Mutational analysis of a nanobody designed against naphthalene 1,2-dioxygenase

The target was naphthalene 1,2-dioxygenase from Pseudomonadota, an enzyme system that begins the bacterial breakdown of naphthalene. The segment studied had the sequence: MSQPTAQKPKRWQYLIDVASLEPNDATPVELGNRVMAVYDTNEGIFVSDARCTHAGANLCDGYFDGKYIECPLHQGLFDATTGKAVAAPVTRNLRLYENRTVDGKLQILV

The binder was a nanobody (VHH), with the starting sequence: QVQLVESGGGLVQPGRSLRLSCAASGYTRPIKYMAWYRQAPGKQRELVASIYSTGVTNYADSVKGRFTISRDNGKNTVYLQMNSLKPEDTAVYYCNVNLLDYWGQGTQVTVSS

Folding the sequences together gives this model.
Amino acid sequence: MSQPTAQKPKRWQYLIDVASLEPNDATPVELGNRVMAVYDTNEGIFVSDARCTHAGANLCDGYFDGKYIECPLHQGLFDATTGKAVAAPVTRNLRLYENRTVDGKLQILV
Amino acid sequence: QVQLVESGGGLVQPGRSLRLSCAASGYTRPIKYMAWYRQAPGKQRELVASIYSTGVTNYADSVKGRFTISRDNGKNTVYLQMNSLKPEDTAVYYCNVNLLDYWGQGTQVTVSS
Repeated sequence: MSQPTAQKPKRWQYLIDVASLEPNDATPVELGNRVMAVYDTNEGIFVSDARCTHAGANLCDGYFDGKYIECPLHQGLFDATTGKAVAAPVTRNLRLYENRTVDGKLQILV
Repeated sequence: QVQLVESGGGLVQPGRSLRLSCAASGYTRPIKYMAWYRQAPGKQRELVASIYSTGVTNYADSVKGRFTISRDNGKNTVYLQMNSLKPEDTAVYYCNVNLLDYWGQGTQVTVSS
């Protein structure tokens, strides 16, 4: 397994006010030229890219049951709390971004 | 297919107002986010204002205090009230739903003496 190359230090990036989030659902959030998915779950808030790893659909358009998010195009399934691909056709996990909330502002470490 | 139809643009003098509307049709999933973007010639499309289904709004710094985004309850329609228009507001205005990569034809706003 190759070691990743050292890169510039990560920093906390403001993403969205928590008050904007759709309860118990995935909320799309723009970050630069990317779209992020923010999942409000019983286990807390989780953040991935909104782009499904199989075909590039916007995951926020999929059905969310409070833990699993279904890709709207081919109905692949991911665990939003871990990023793990759990049902075909998806096989590649989502990257989850470390996040925190400070004064009602959700930030991710990038 | 999602269809977005923007309207309400026009040619106006500086300091005047316009109200834009956008109707989204063919979209059956919950709309969690609606927004207005604009694109001037030779520039990238930029966010102007957004509104989440929770009611929270956001504005570009250049339009704060002058523009107001709103949406109808139970309709897939978003509005942009544009007051105190400036020449710098000249652009094609586009609406967006759920940050999807679907765009209408837009509506031209031209602010000129």

The site comprised a stretch of the target from I16 to V35, including the strand A26 to E30, and a second segment from N58 to Y63. It mixed hydrophobic side chains with the acidic E22, D25, E30 and D61. Numbering runs sequentially along each chain and follows no antibody scheme.

All structures and outcomes here are a structural model's predictions, plausible but untested by experiment. Each trial introduced one mutation into the reference, the best design up to that point, and was compared with it.

Trial 1. The mutation N98→I replaced a CDR3 asparagine that only grazed target P28, N58 and D61. The modelled interaction became much weaker, and the starting design remained the reference. The variant could not be placed reliably on the target. Such light contacts did not explain the loss, though a branched, nonpolar side chain may have suited the loop or its polar surroundings poorly.

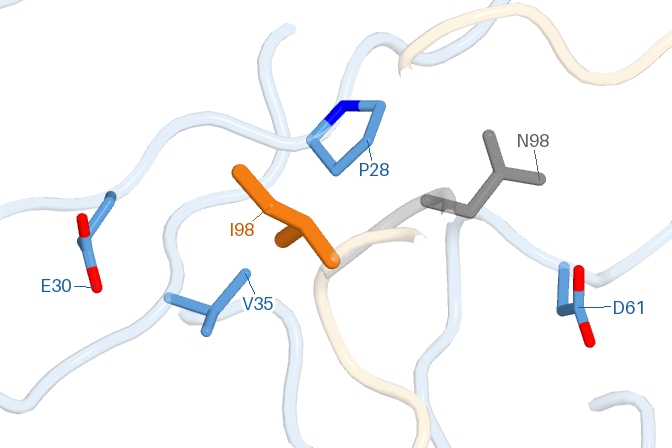
N98→I overlaid on the reference pose near target P28, E30, V35 and D61, with the old side chain gray, the new one orange and target residues blue. In every panel, a dashed line is a polar contact in that particular model; some don't hold up in repeat predictions, and the text doesn't count them.

Trial 2. L99→D altered a CDR3 leucine that lay against target P28, V29, E30 and V35. This greatly weakened the modelled interaction and was discarded. No dependable binding arrangement emerged, probably because aspartate removed hydrophobic surface and brought a negative charge toward the target's E30.

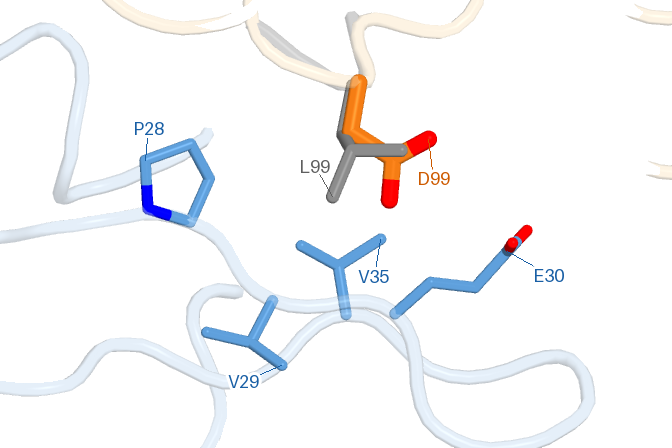
L99→D overlaid on the reference pose, with target P28, V29, E30 and V35.

Trial 3. In CDR2, S53→T added a methyl group to a serine that hydrogen-bonded to target E22. The modelled interaction weakened, so serine stayed. Threonine kept the hydrogen bond, while binder Y27 stopped packing against target D61. The extra branch seemed to offer E22 nothing new, but the cause of the decline was unclear.

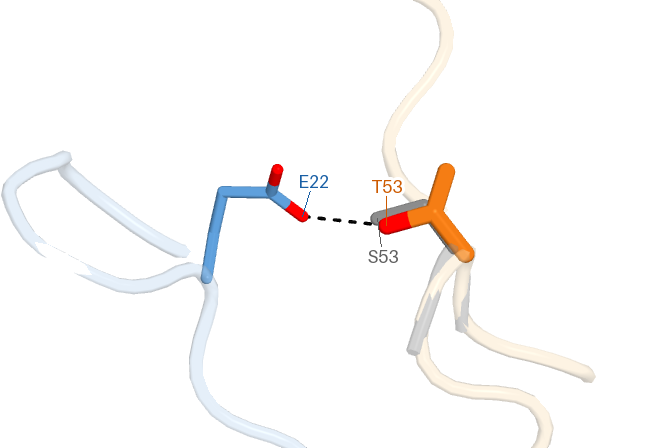
S53→T beside target E22.

Trial 4. Y27→K exchanged a CDR1 tyrosine that both rested on target D61 and hydrogen-bonded to it. A much weaker modelled interaction resulted, leaving the reference unchanged. The variant had no well-defined position on the target, although lysine might in principle have paired with D61. The aromatic ring may have supported the shape of CDR1 in a way that a flexible chain could not.

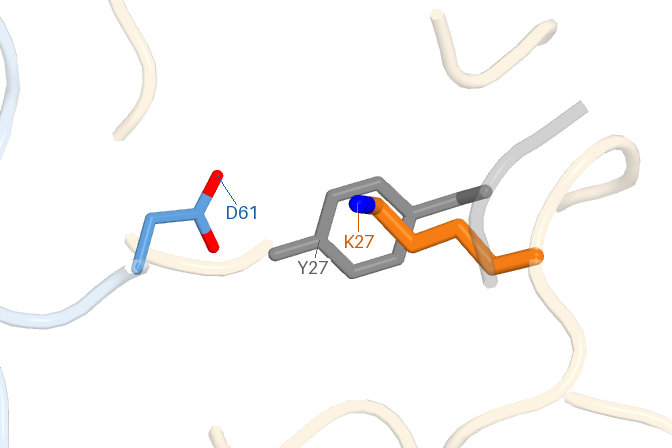
Y27→K overlaid on the reference pose, with target D61.

Trial 5. T54→N changed a CDR2 threonine that hydrogen-bonded to the backbone of target A19 and S20 and packed against S20. The modelled interaction came out weaker, and threonine was retained. Asparagine still bonded to the A19 backbone and lay against S20, but its bond to S20 moved to the side chain. Binder K32 gained contact with target E22, while binder V56 lost A19 and S20. The longer amide may have shifted the loop's seating on this short helix.

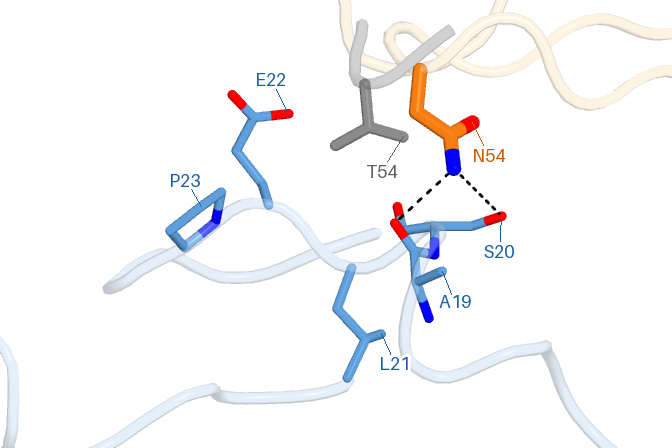
T54→N with target A19, S20, L21, E22 and P23.

Trial 6. L99→F put an aromatic ring in place of the binder leucine resting on target P28, V29, E30 and V35. The modelled interaction was weaker, and the mutation was dropped. Phenylalanine covered the same residues, and binder N98 gained a hydrogen bond to target D61. However, binder Y37 lost its hydrogen bond to target E30, and binder L100 left target N58. The ring apparently suited the patch chemically but was bulky enough to disturb its neighbours.

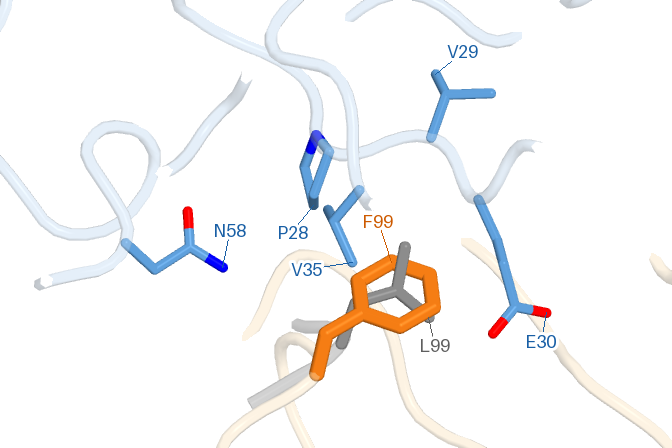
L99→F with target P28, V29, E30, V35 and N58.

Trial 7. S53→R substituted a long, basic side chain for the binder serine hydrogen-bonded to target E22. The modelled interaction grew stronger, and the variant became the reference. Arginine formed a salt bridge with E22, so charge pairing was the likely gain over serine and threonine. Binder Y27 again stopped packing on target D61, which suggested that this loss alone had not accounted for the threonine result.

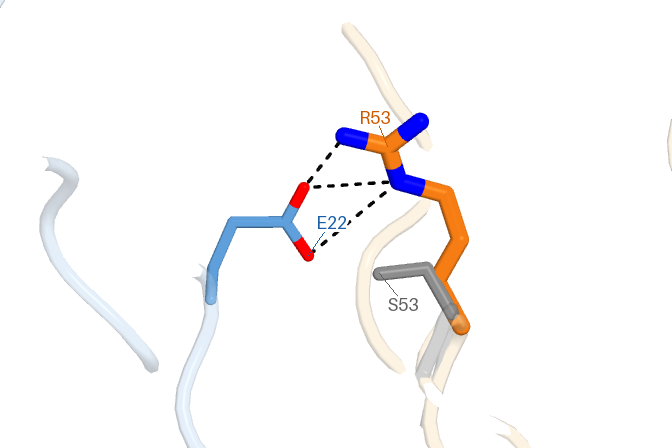
S53→R beside target E22.

Trial 8. L99→N placed a neutral amide where the binder's leucine contacted target P28, V29, E30 and V35. The modelled interaction weakened sharply, and leucine was kept. As with aspartate, the variant found no reliable placement. Since asparagine is uncharged, repulsion could not be the whole explanation at this position, and the loss of hydrophobic packing was the probable common cause.

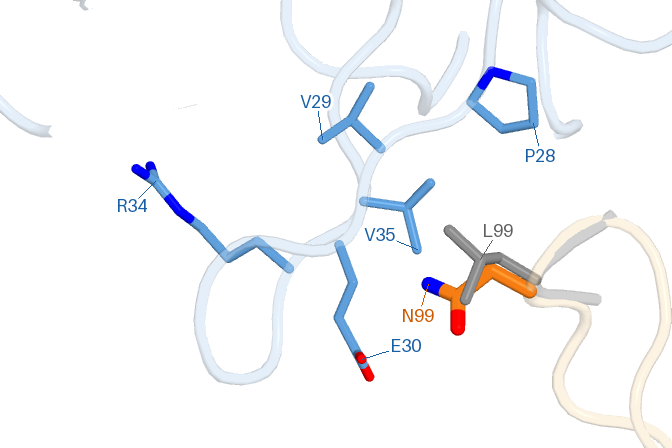
L99→N overlaid on the reference pose, with target P28, V29, E30, R34 and V35.

Trial 9. V56→G removed the side chain of a CDR2 valine that sat against target A19 and S20. The result was a stronger modelled interaction, and the new reference carried both R53 and G56. Glycine only brushed S20, and binder T54 lost its hydrogen bond to the target's A19 backbone, so the contacts did not explain the gain. Glycine may have relieved crowding or allowed a more favorable loop conformation.

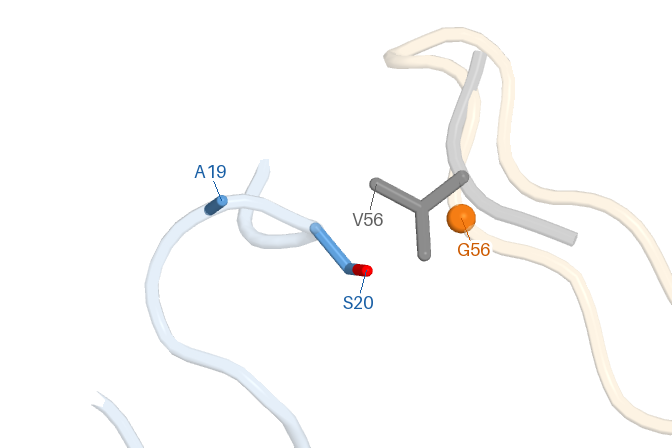
V56→G with target A19 and S20.

Trial 10. Y52→L replaced a CDR2 tyrosine that packed against target I16, S20 and T27 and hydrogen-bonded to the P28 backbone. The modelled interaction was far weaker, and the reference stood. Leucine reached only I16. Elsewhere, binder Y33 gained a hydrogen bond to target E30, while binder L100 lost contact with target N58 and D61. Hydrophobicity alone seemed insufficient without the tyrosine's reach and hydroxyl group.

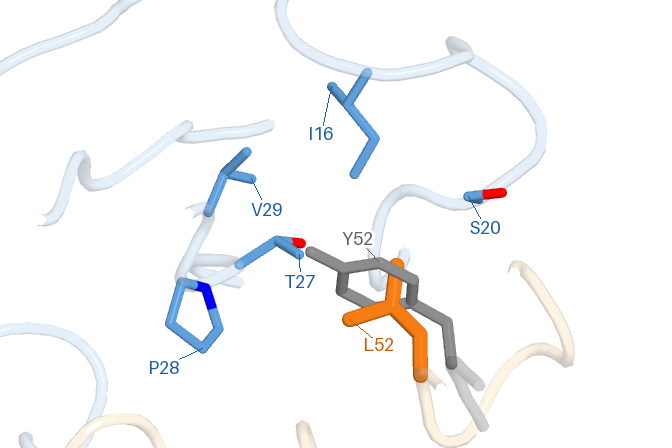
Y52→L with target I16, S20, T27, P28 and V29.

Trial 11. Y52→P introduced proline at the same binder position, where tyrosine spanned target I16, S20, T27 and P28. This mutation left the modelled interaction much weaker and was set aside. The complex could not be modelled with any certainty. Proline lacked both the aromatic surface and the hydroxyl, and it may also have distorted the CDR2 backbone.

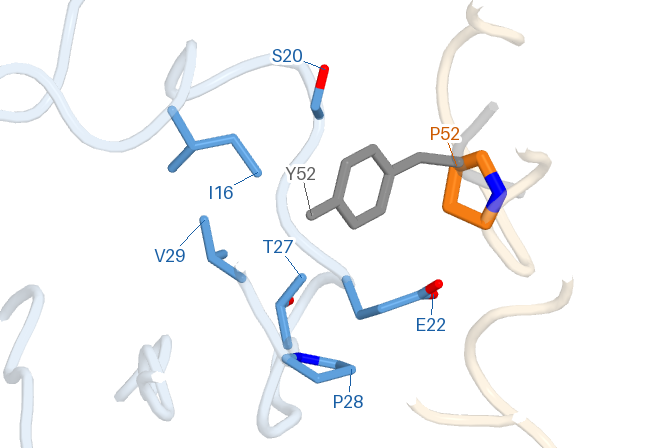
Y52→P overlaid on the reference pose, with target I16, S20, E22, T27, P28 and V29.

Trial 12. L100→I swapped a CDR3 leucine, which in the reference packed against target N58 and D61, for its isomer. The modelled interaction was essentially unchanged, and the reference kept leucine. Isoleucine made only marginal contact with those residues, suggesting that nonpolar packing against this polar pair had contributed little.

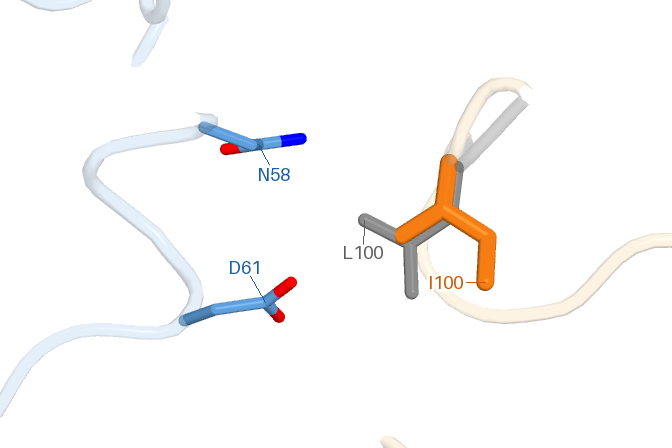
L100→I with target N58 and D61.

Trial 13. R29→K altered a CDR1 arginine that lay against target D61 and hydrogen-bonded to its backbone. The strength of the modelled interaction stayed about the same, and the mutation was not adopted. Lysine gave up the packing but bonded to the backbone of both D61 and G62. Either long, basic side chain appeared able to serve as a hydrogen-bond donor here.

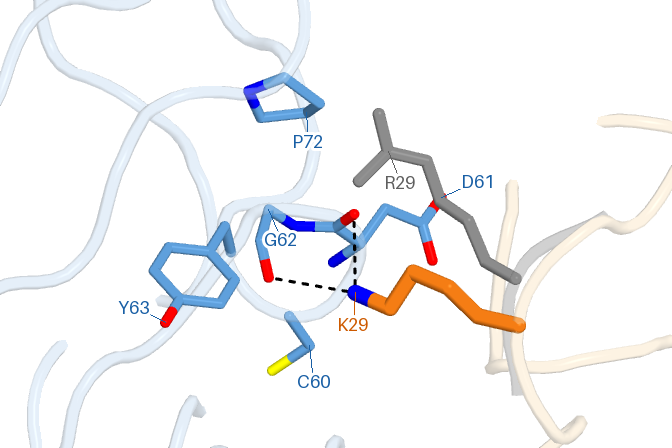
R29→K with target C60, D61, G62, Y63 and P72.

Trial 14. Y52→S kept a hydroxyl but removed the ring of the binder tyrosine that contacted target I16, S20, T27 and the P28 backbone. The modelled interaction became far weaker, and tyrosine stayed. No trustworthy arrangement of the complex was obtained. Taken with leucine and proline, this suggested that the position needed a broad ring, which also held the hydroxyl within reach of the target strand.

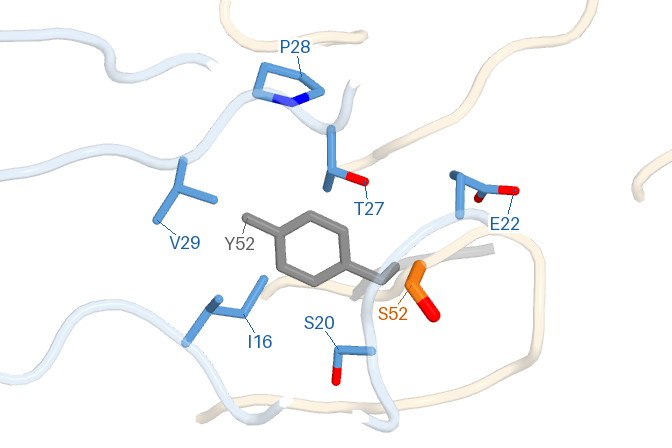
Y52→S overlaid on the reference pose, with target I16, S20, E22, T27, P28 and V29.

Trial 15. L100→N put an amide in place of the binder leucine lying against target N58 and D61. The modelled interaction strengthened, and N100 joined R53 and G56 in the reference. Asparagine hydrogen-bonded to both target residues while still packing on N58. Binder N98 gained packing on target P28 and a hydrogen bond to D61, and binder R29 came to rest on target Y63, although binder Y27 lost its hydrogen bond to D61. A polar side chain probably matched this surface better than leucine or isoleucine.

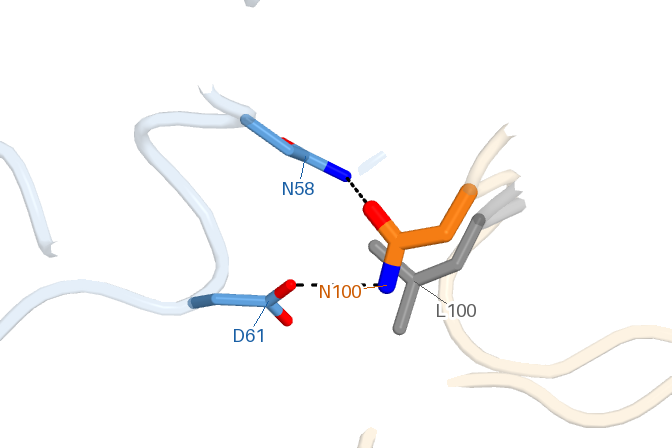
L100→N with target N58 and D61.

Trial 16. L99→D was tested again, now alongside R53, G56 and N100, with the binder's leucine still covering target P28, V29, E30 and V35. The modelled interaction was much weaker, and the reference was retained. Aspartate packed only against V35 and sat close to the like-charged E30, supporting the inference that it both shed hydrophobic contact and introduced repulsion.

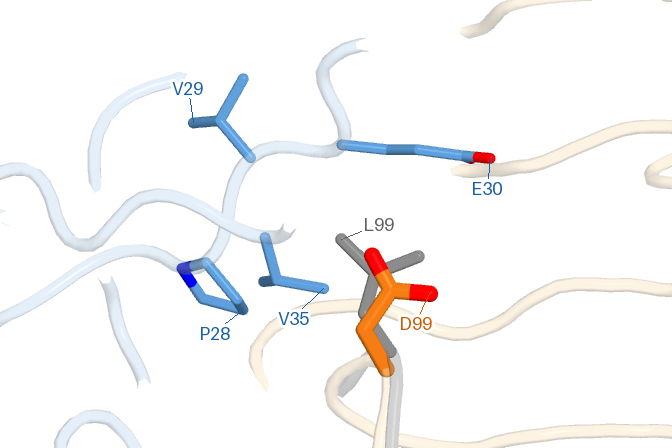
L99→D with target P28, V29, E30 and V35.

The best design overall combined S53→R, V56→G and L100→N. Its modelled interaction was much stronger than that of the starting design, and its interface was predicted with confidence. Its sequence was: QVQLVESGGGLVQPGRSLRLSCAASGYTRPIKYMAWYRQAPGKQRELVASIYRTGGTNYADSVKGRFTISRDNGKNTVYLQMNSLKPEDTAVYYCNVNLNDYWGQGTQVTVSS

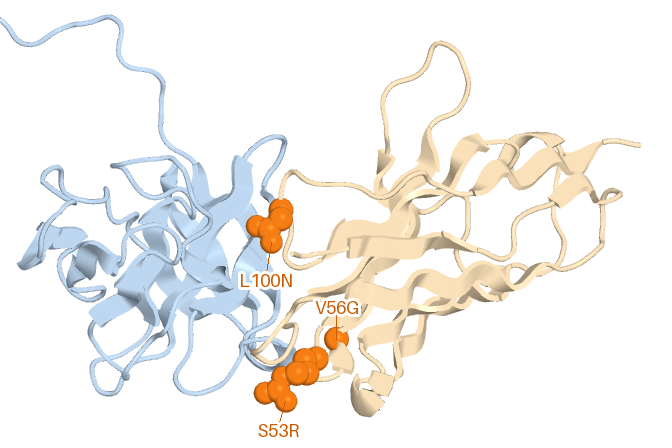
The whole final complex, with the target pale blue, the binder pale orange and side chains that differ from the start as orange spheres.

The predictions favored a binder anchored around the target's central strand by Y52 and L99. Position 52 called for tyrosine, covering target I16, S20 and T27 and bonding to the P28 backbone. Position 99 called for a medium-sized aliphatic side chain against target P28, V29, E30 and V35.

Around these anchors, the predictions favored basic and polar partners for the acidic surface: arginine at binder position 53 for target E22, asparagines at 98 and 100 for N58 and D61, and arginine or lysine at 29 for the D61 backbone. Beside the target helix at S20, they preferred threonine at binder position 54 and glycine at 56. Binder K32, which formed a salt bridge with target D25, and framework Y37, which hydrogen-bonded to target E30, also belonged to the interface but were never varied.

The changes to avoid, by the same predictions, were smaller residues at binder position 52, polar, acidic or bulky aromatic residues at 99, isoleucine at 98, threonine at 53 and asparagine at 54. Lysine at 27 was also disfavored, even though Y27 had left the direct interface by the final design.